User: How does a nanobody grip a mostly helical surface where greasy side chains lie among arginines and other polar groups? The target is a MarR family transcriptional regulator.

Target sequence: MNERKLPTMYGLAESDPDQNLIKREGVSPEALEQIDRIMAEMGRMRRLEREIMRNSQSFMKLNETDMRALRMLISAKHAGTAVTPGQLARYLGISSASVTKMIDRLIEGEHVARRPHPTDRRSWCIEVTGPTHLMARQQVGRHHAQRFEVAREFTDAEREVIIRFLARTSDAMEDSMNGAQTALDDQGKEPEAGQS

Starting nanobody: EVQLVESGGGLVQPGGSLRLSCAASGRTFSNYPMGWYRQAPGKGRELVAGIFWDGSITGYADSVKGRFTISRDNAKNTLYLQMNSLRPEDTAVYYCAFWDPDALPFFLLFYAYWGQGTLVTVSS

Backbone model:
């Protein structure tokens, strides 16, 4: 099997030589290389998470909106409640015709079932099926166990450094998002573009 | 940071009533289902009642139907449980709970946010 060559990627010195994007005052060549590698691995992990999601969608013949619907139905199941088609449409931001088609496809795939509304017998609710919920839980267990084992192999000191980096990065991202979200709320947009 | 804080528990005689509250903070919960769970001494946590984000759909455990009413006030970001006709077997620590349908990575959908709990004791 051929070794997969990593693409030429994030080299800040090569990509931003005039420091128009990032000021690099006081950063040694060694530190800059390490920082570049951190950013590249974060990008790789993000791409792999998206690919895992796409593979699941393709295998189950479900699109991204279908998967969002199933996640809401799982959350509702855990909370001990259910969801109407109209509520799903509002949550997903799609038309009632689109949600009807989606529900029919999900029923045909045995992912959801109709149930009588608990207080209005003329109405229907949608619930995730037991087999689909079990499959989702098994997928969680598999992926979580893998990441847990990686983290377990680090030392206590190394895990604290990782926690600090992730926490501070998350704080910085949240701060940036709050400024951008104020502008996008005026236009009705969400600030997710920066994560791709 | 997401926080859920339960209140309203206490000691009450059989047949009495209590109203529990769960104050949610750190984000808006108006778009998400929420539920009440309870844990009696030496037992696991069990579902009591659930409510969808607009309050229009509720679910109840068979043991509490007709006696308990779940509700929410999204303007106050608060979840309620009205408990009537209380019985000794209702004695437990009561928790509100939330599972984030938008959580990433996906495995976080199976991790609940829990409150600290509020103790309800039903005895003479």
């Amino acid at each position: 099997m051929n070794e997969r060559k990593l693409p030429t990627m994030y080299g800040l010195a090569e990509s931003d030589p005039d420091q128009n994007l990032i000021k690099r005052e006081g950063v040694s060549p060694e530190a800059l290389e390490q920082i570049d590698r951190i950013m590249a691995e974060m990008g790789r992990m993000r791409r792999l998470e998206r690919e895992i999601m796409r593979n699941s969608q393709s295998f189950m013949k479900l699109n991204e909106t279908d998967m969002r619907a199933l996640r809401m139905l799982i959350s509702a199941k855990h909370a001990g409640t259910a969801v109407t088609p109209g509520q799903l449409a509002r949550y997903l931001g799609i038309s009632s015709a689109s949600v009807t088609k989606m529900i029919d496809r999900l029923i045909e795939g045995e992912h959801v079932a109709r149930r009588p509304h608990p207080t209005d017998r003329r109405s229907w609710c949608i619930e995730v099926t037991g087999p689909t919920h079990l499959m989702a839980r098994q997928q969680v267990g598999r992926h979580h166990a893998q990441r847990f084992e990686v983290a377990r192999e680090f030392t206590d000191a190394e895990r604290e450094v990782i926690i600090r980096f992730l926490a501070r990065t998350s704080d910085a991202m949240e701060d940036s998002m709050n400024g951008a979200q104020t502008a996008l709320d005026d236009q009705g947009k969400e600030p997710e573009a920066g994560q791709s | 940071e997401v926080q859920l804080v339960e209140s309203g528990g206490g000691l009450v005689q059989p047949g009495g009533s209590l109203r529990l509250s769960c104050a949610a903070s750190g984000r808006t919960f108006s778009n998400y289902p929420m539920g009440w769970y309870r844990q009696a001494p030496g037992k696991g946590r069990e579902l009591v009642a659930g409510i969808f984000w607009d309050g229009s759909i509720t679910g109840y455990a068979d043991s509490v139907k007709g006696r308990f009413t779940i509700s929410r006030d999204n303007a106050k970001n608060t979840l309620y449980l009205q408990m009537n006709s209380l019985r000794p077997e209702d004695t437990a620590v009561y928790y509100c709970a939330f599972w984030d349908p938008d959580a990433l990575p996906f495995f976080l959908l199976f991790y609940a946010y829990w409150g600290q709990g509020t103790l309800v004791t039903v005895s003479s």

Model: It needs to cover the nonpolar patches while leaving polar groups with partners or access to water. Every structure and binding outcome here is computed by a prediction model, not measured. Numbering runs sequentially along each chain, with no antibody scheme. Changes are always to the binder, and each mutant is made from and compared with the incumbent, the best design so far.

User: Does G59N+F107L+F110P favour or disfavour binding?

Model: It favours predicted binding and becomes the incumbent. In CDR2, N59 hydrogen-bonds to the backbone of target G80, which glycine only grazed. In CDR3, L107 keeps target V140, trades R147 for Q139 and gains a backbone hydrogen bond to R71. P110 rests against target I74, S75 and H78, giving up phenylalanine's reach to H133, A136, R137 and V140. No single change can be credited.

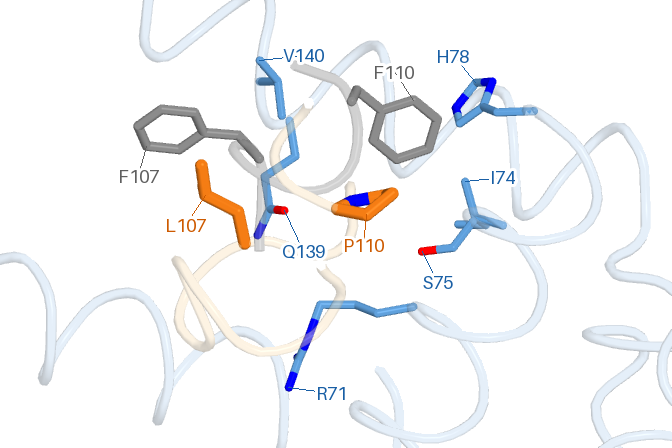
F110P and F107L near target R71, I74, H78 and V140, with the old binder laid onto the new pose, old side chains gray, new ones orange and target residues blue. Dashes in these pictures mark polar contacts in a single prediction; the text goes by what most predictions agree on, which may be fewer bonds.

User: What happens to affinity with I57T?

Model: Predicted affinity holds steady, so the incumbent stays. This CDR2 position exchanges nonpolar contact with target A82 and H117 for contact with T81 and a hydrogen bond to Q87. Binder D54 loses its own bond to Q87, so gains and losses may cancel.

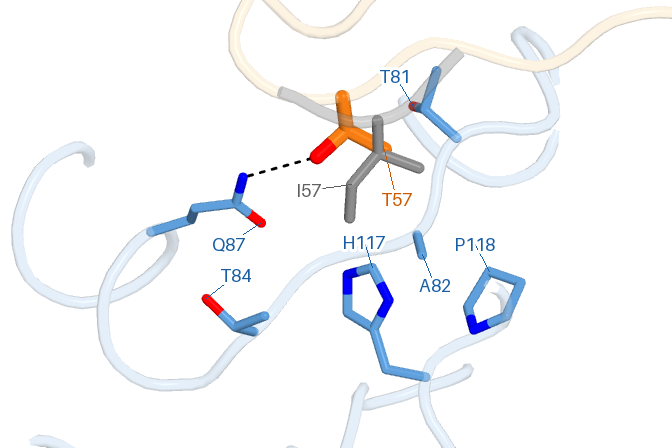
I57T beside target T81, A82, Q87 and H117.

User: Is P33S+W53F+N59Y an improvement?

Model: No, it's a large predicted step backward, with no reliable pose. In the incumbent, CDR1's P33 lies against target M72, S75 and A76, W53 meets R90, and N59 bonds to G80. Serine may cover that first patch poorly, or tyrosine may crowd G80, but the cause is unresolved.

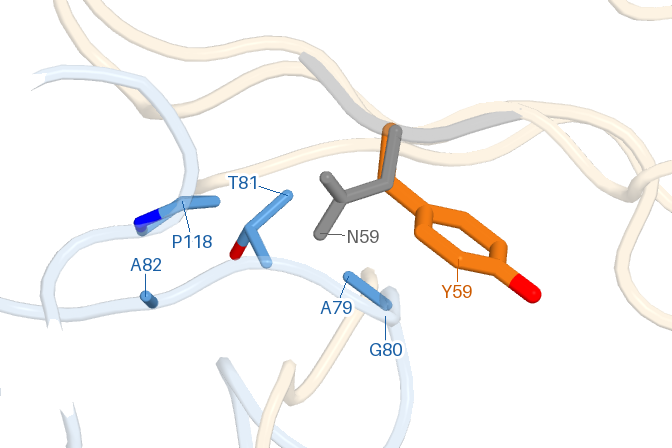
N59Y laid onto the earlier design's pose, near target A79, G80 and T81.

User: Does D54V+W99M+F106K raise, lower or preserve binding?

Model: It lowers predicted binding sharply, leaving no trustworthy pose. The changes remove D54's hydrogen-bonding group at target Q87, W99's broad ring against S75, H78 and A79, and F106's ring against E49 and H143. Losing two aromatic surfaces together could be costly.

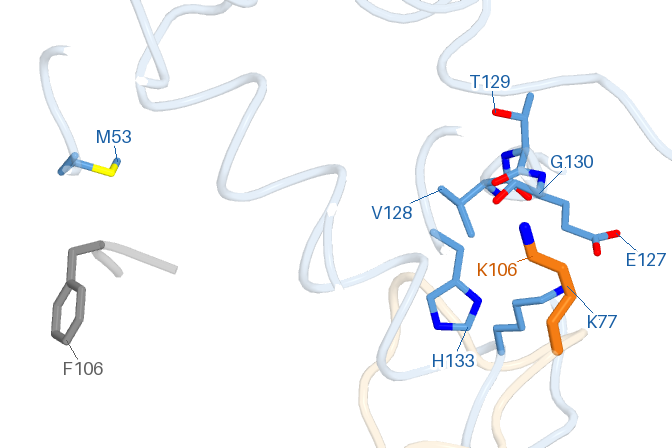
F106K laid onto the earlier design's pose, with target M53, K77 and H133.

User: Should we expect P101S+D102F+P110Y to improve the binder?

Model: No, expect a decline. S101 still touches target R71 but loses proline's backbone bond to it and the contact with M72. F102 cannot keep aspartate's salt bridge to target R68 or hydrogen bond to Y91. Y110 retains only H78. All three losses may contribute.

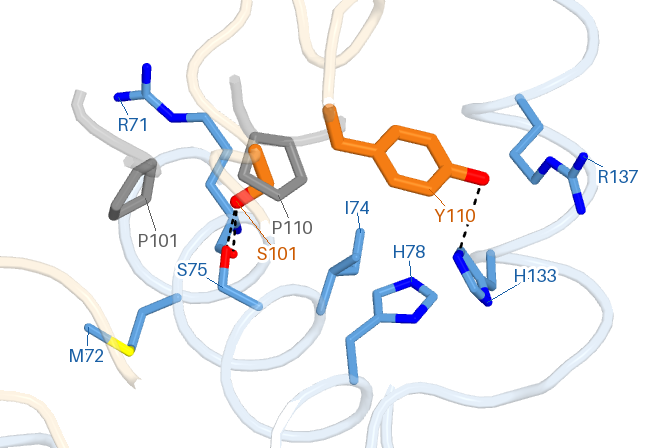
P110Y and P101S beside target R71, M72, I74 and H78.

User: Does D100Y favour binding or work against it?

Model: It does neither in the prediction, and the incumbent stays. Both side chains only brush target S75, which suggests that this CDR3 position contributes little directly.

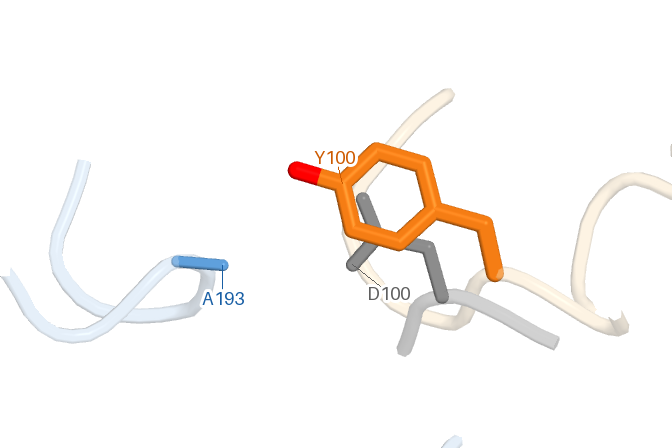
D100Y with target A193.

User: How does affinity respond to P33M+P101I+L109G?

Model: Predicted affinity falls steeply, and no dependable pose emerges. Both prolines adjoin target M72 in the incumbent, while L109 covers A136, R137 and V140. Glycine removes that cover, and replacing the prolines may loosen their loops.

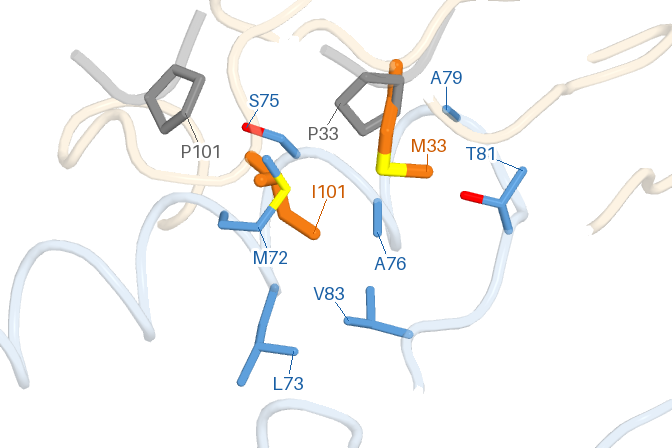
P33M and P101I laid onto the earlier design's pose, near target M72, S75 and A76.

User: Does N59G+P101I+P110F improve on the incumbent?

Model: No, it's predicted to be far worse, without a credible pose. It removes the side chain that bonds to target G80 and replaces the prolines beside R71 and I74. The starting design had a pose with G59 and F110, so P101I or the new surroundings may be responsible.

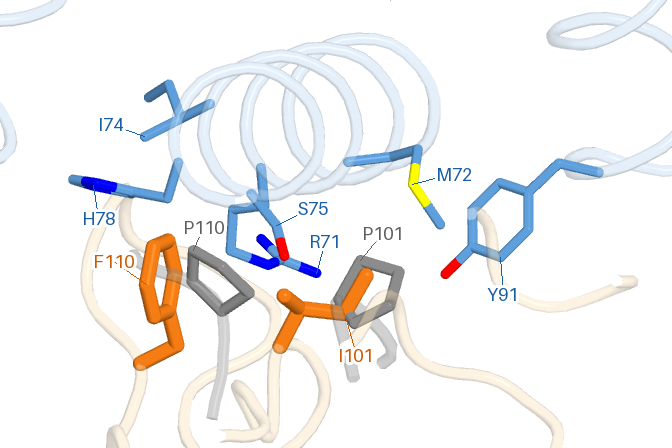
P110F and P101I near target R71, M72, I74 and H78.

User: Does P101L alone raise, lower or preserve binding?

Model: It lowers predicted binding. Leucine keeps the backbone bond and contacts at target R71 and M72, and even reaches Y91. Elsewhere, binder P33 loses target A76 and D54 loses Q87. The local contacts don't explain the decline; proline's constrained backbone may help shape CDR3.

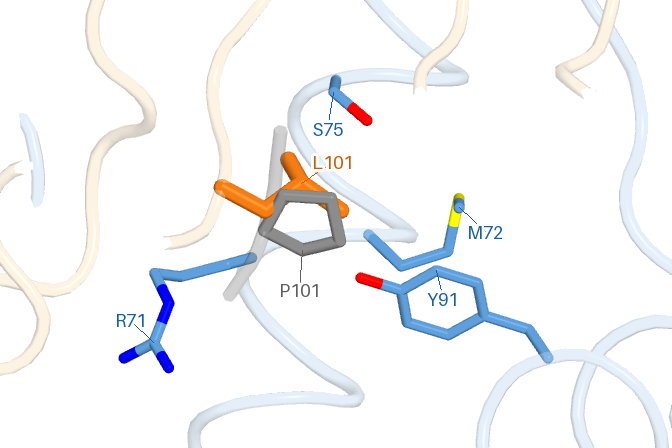
P101L beside target R71, M72 and Y91.

User: Would I51L+F52Y+P101T be expected to help?

Model: No, a decline is expected. Position 51 stays peripheral, Y52 adds target A76 to its contacts with M72, V83 and Q87, and T101 adds a hydrogen bond to Y91. However, binder I57 loses A82 and H117. Replacing P101 is again a possible cause, though it isn't isolated here.

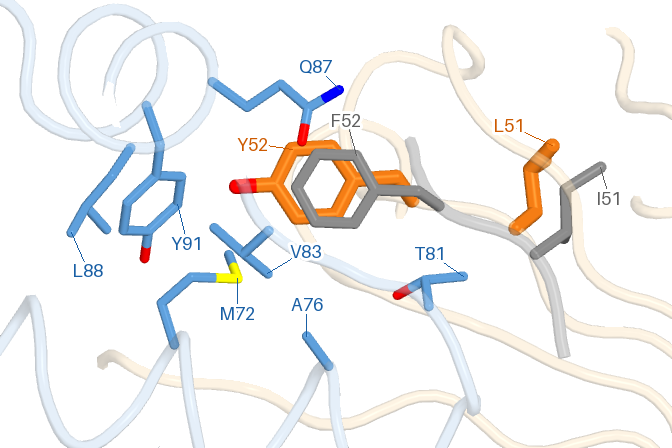
F52Y and I51L near target M72, A76, T81 and Q87.

User: Is L109M favourable or unfavourable?

Model: It favours predicted binding and becomes the incumbent. Methionine keeps leucine's contacts with target A136, R137 and V140 and extends to I74 and H78. Its longer, flexible side chain probably fills the space between these helical stretches better.

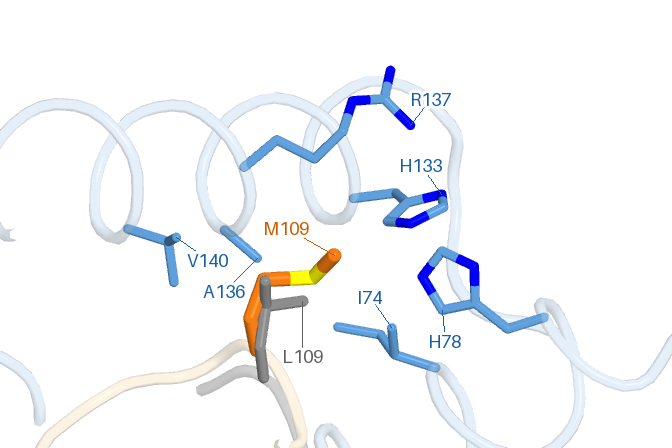
L109M among target I74, H78, A136, R137 and V140.

User: What does N59T+F106L+L107F do to affinity?

Model: Predicted affinity falls. T59 preserves the bond to target G80. L106 keeps E49 and I52, trades H143 for M53 and bonds through its backbone to Q139. F107 keeps Q139, V140 and H143 and adds a backbone bond to R71. Binder D54 loses Q87, but the contacts offer no clear explanation.

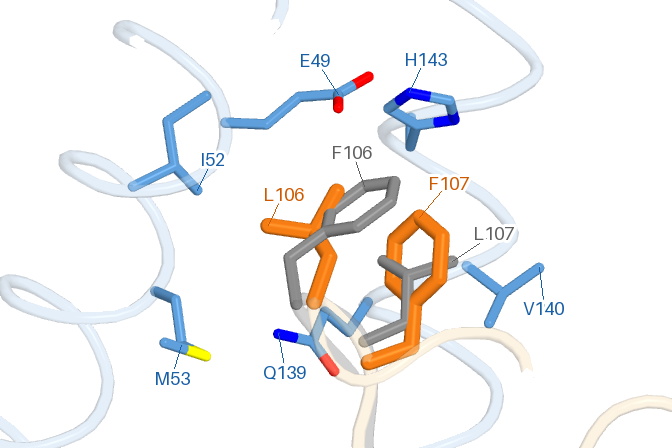
F106L and L107F near target E49, I52, Q139 and H143.

User: Is P33I+W53S+I57M a step forward?

Model: Yes, a predicted improvement, and it becomes the incumbent. I33 covers target M72, S75 and A76 as proline did. S53 gives up tryptophan's contact with R90, while M57 keeps A82 and reaches H117. Better nonpolar fit may explain the gain, though no change is isolated. It comes despite losing the hydrogen bonds from binder D54 to Q87 and from W99 to S75.

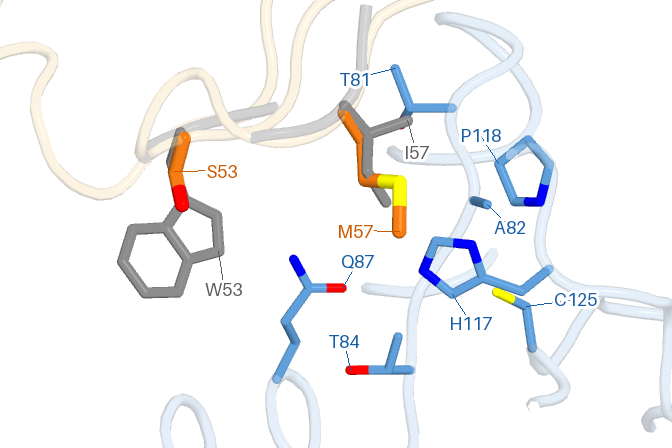
I57M and W53S near target A82, Q87 and H117.

User: Is binding raised, lowered or preserved by M57I+W99L+P110F?

Model: Predicted binding drops greatly, with no convincing pose. The changes disturb M57 at target A82 and H117, W99 at S75, H78 and A79, and P110 at I74 and S75. Earlier incumbents carried I57, so the CDR3 changes are likelier causes.

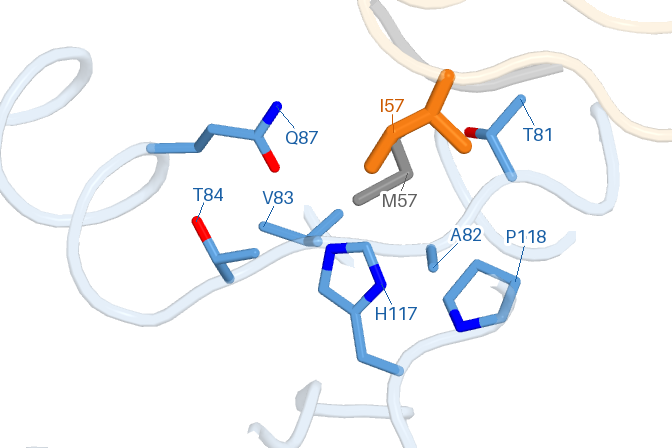
M57I laid onto the earlier design's pose, near target A82, Q87 and H117.

User: Should F52I+L108I+M109V improve the binder?

Model: No, expect a decline. I52 keeps target Q87 but loses M72 and V83. I108 trades L70 for M60 and M135 while keeping its backbone bond to Q139. V109 no longer reaches I74, H78 or R137. The smaller side chains at 52 and 109 probably leave gaps.

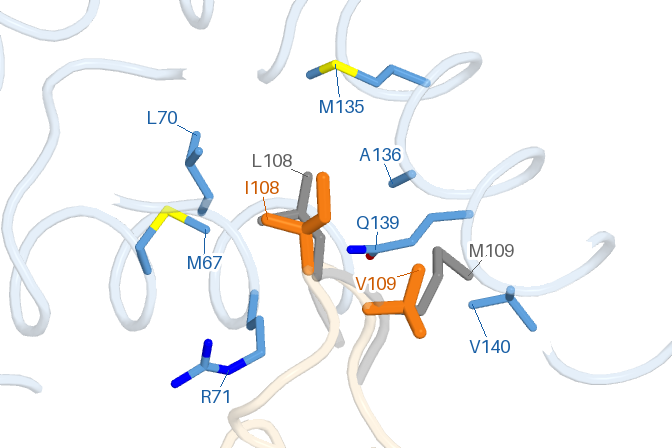
L108I and M109V near target M67, L70, A136 and V140.

User: Does P110L favour or disfavour binding?

Model: It strongly disfavours predicted binding, and the pose becomes uncertain. Proline sat against target I74 and S75. Since leucine is also nonpolar, proline's compact shape or backbone constraint probably matters in this version of the loop.

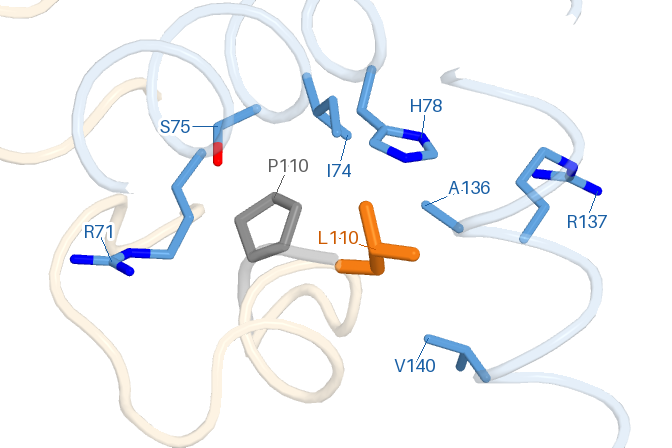
P110L near target I74, S75 and H78.

User: Where does affinity go with I33Q+W99L+L108I?

Model: Predicted affinity falls sharply, with no reliable pose. Glutamine brings a polar group to the patch at target M72 and A76, and leucine replaces the ring against H78 and A79. L108 lay against M67, L70 and A136; I108 allowed a pose earlier, which points toward the other changes.

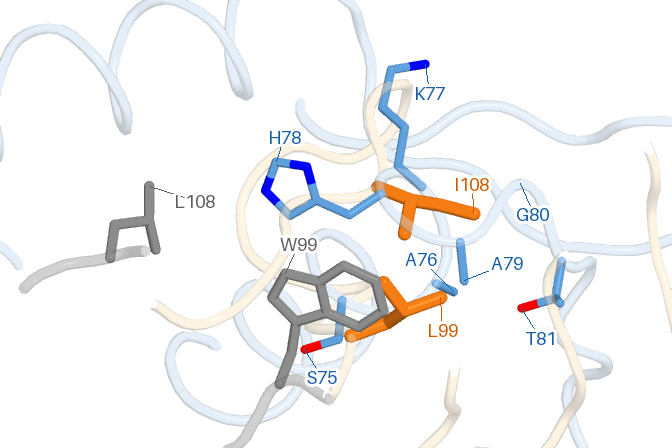
L108I and W99L laid onto the earlier design's pose, near target S75, H78 and A79.

User: Which design is best overall, and what does this target want?

Model: The best carries P33I+W53S+I57M+G59N+F107L+L109M+F110P. It is predicted to bind far better than the start, with moderate confidence in its interface.

Final sequence: EVQLVESGGGLVQPGGSLRLSCAASGRTFSNYIMGWYRQAPGKGRELVAGIFSDGSMTNYADSVKGRFTISRDNAKNTLYLQMNSLRPEDTAVYYCAFWDPDALPFLLMPYAYWGQGTLVTVSS

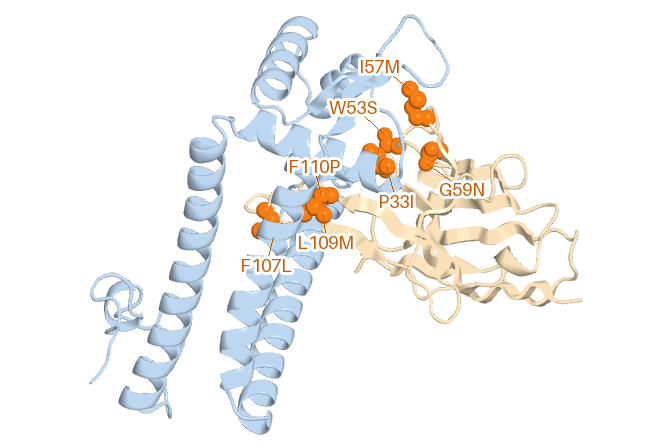
The final complex, with the target pale blue, the binder pale orange and side chains that differ from the start as orange spheres.

The predictions favor a largely nonpolar CDR3 with a constrained shape. Single changes give the clearest support: proline over leucine at binder 101 and 110, beside target R71 and I74, and a long, flexible methionine at 109, spanning I74 and H78 to A136 and V140.

With less direct evidence, they favor aromatic W99 against target H78 and A79, F52 against M72 and V83, and F106 against I52 and M53. Nonpolar I33 covers target A76, M57 reaches H117, and L107 and L108 meet Q139. Polar anchors include acidic D102 at target R68, S56 at Q87, and backbone hydrogen bonds to R71 and Q139. Binder positions 57 and 100 tolerate some variation.

The predictions argue against replacing the prolines at 101 and 110, and more tentatively against shrinking 52, 99 or 109 or making 33 polar. Extra contacts alone are a poor guide, since several mutants gain them and still lose predicted affinity.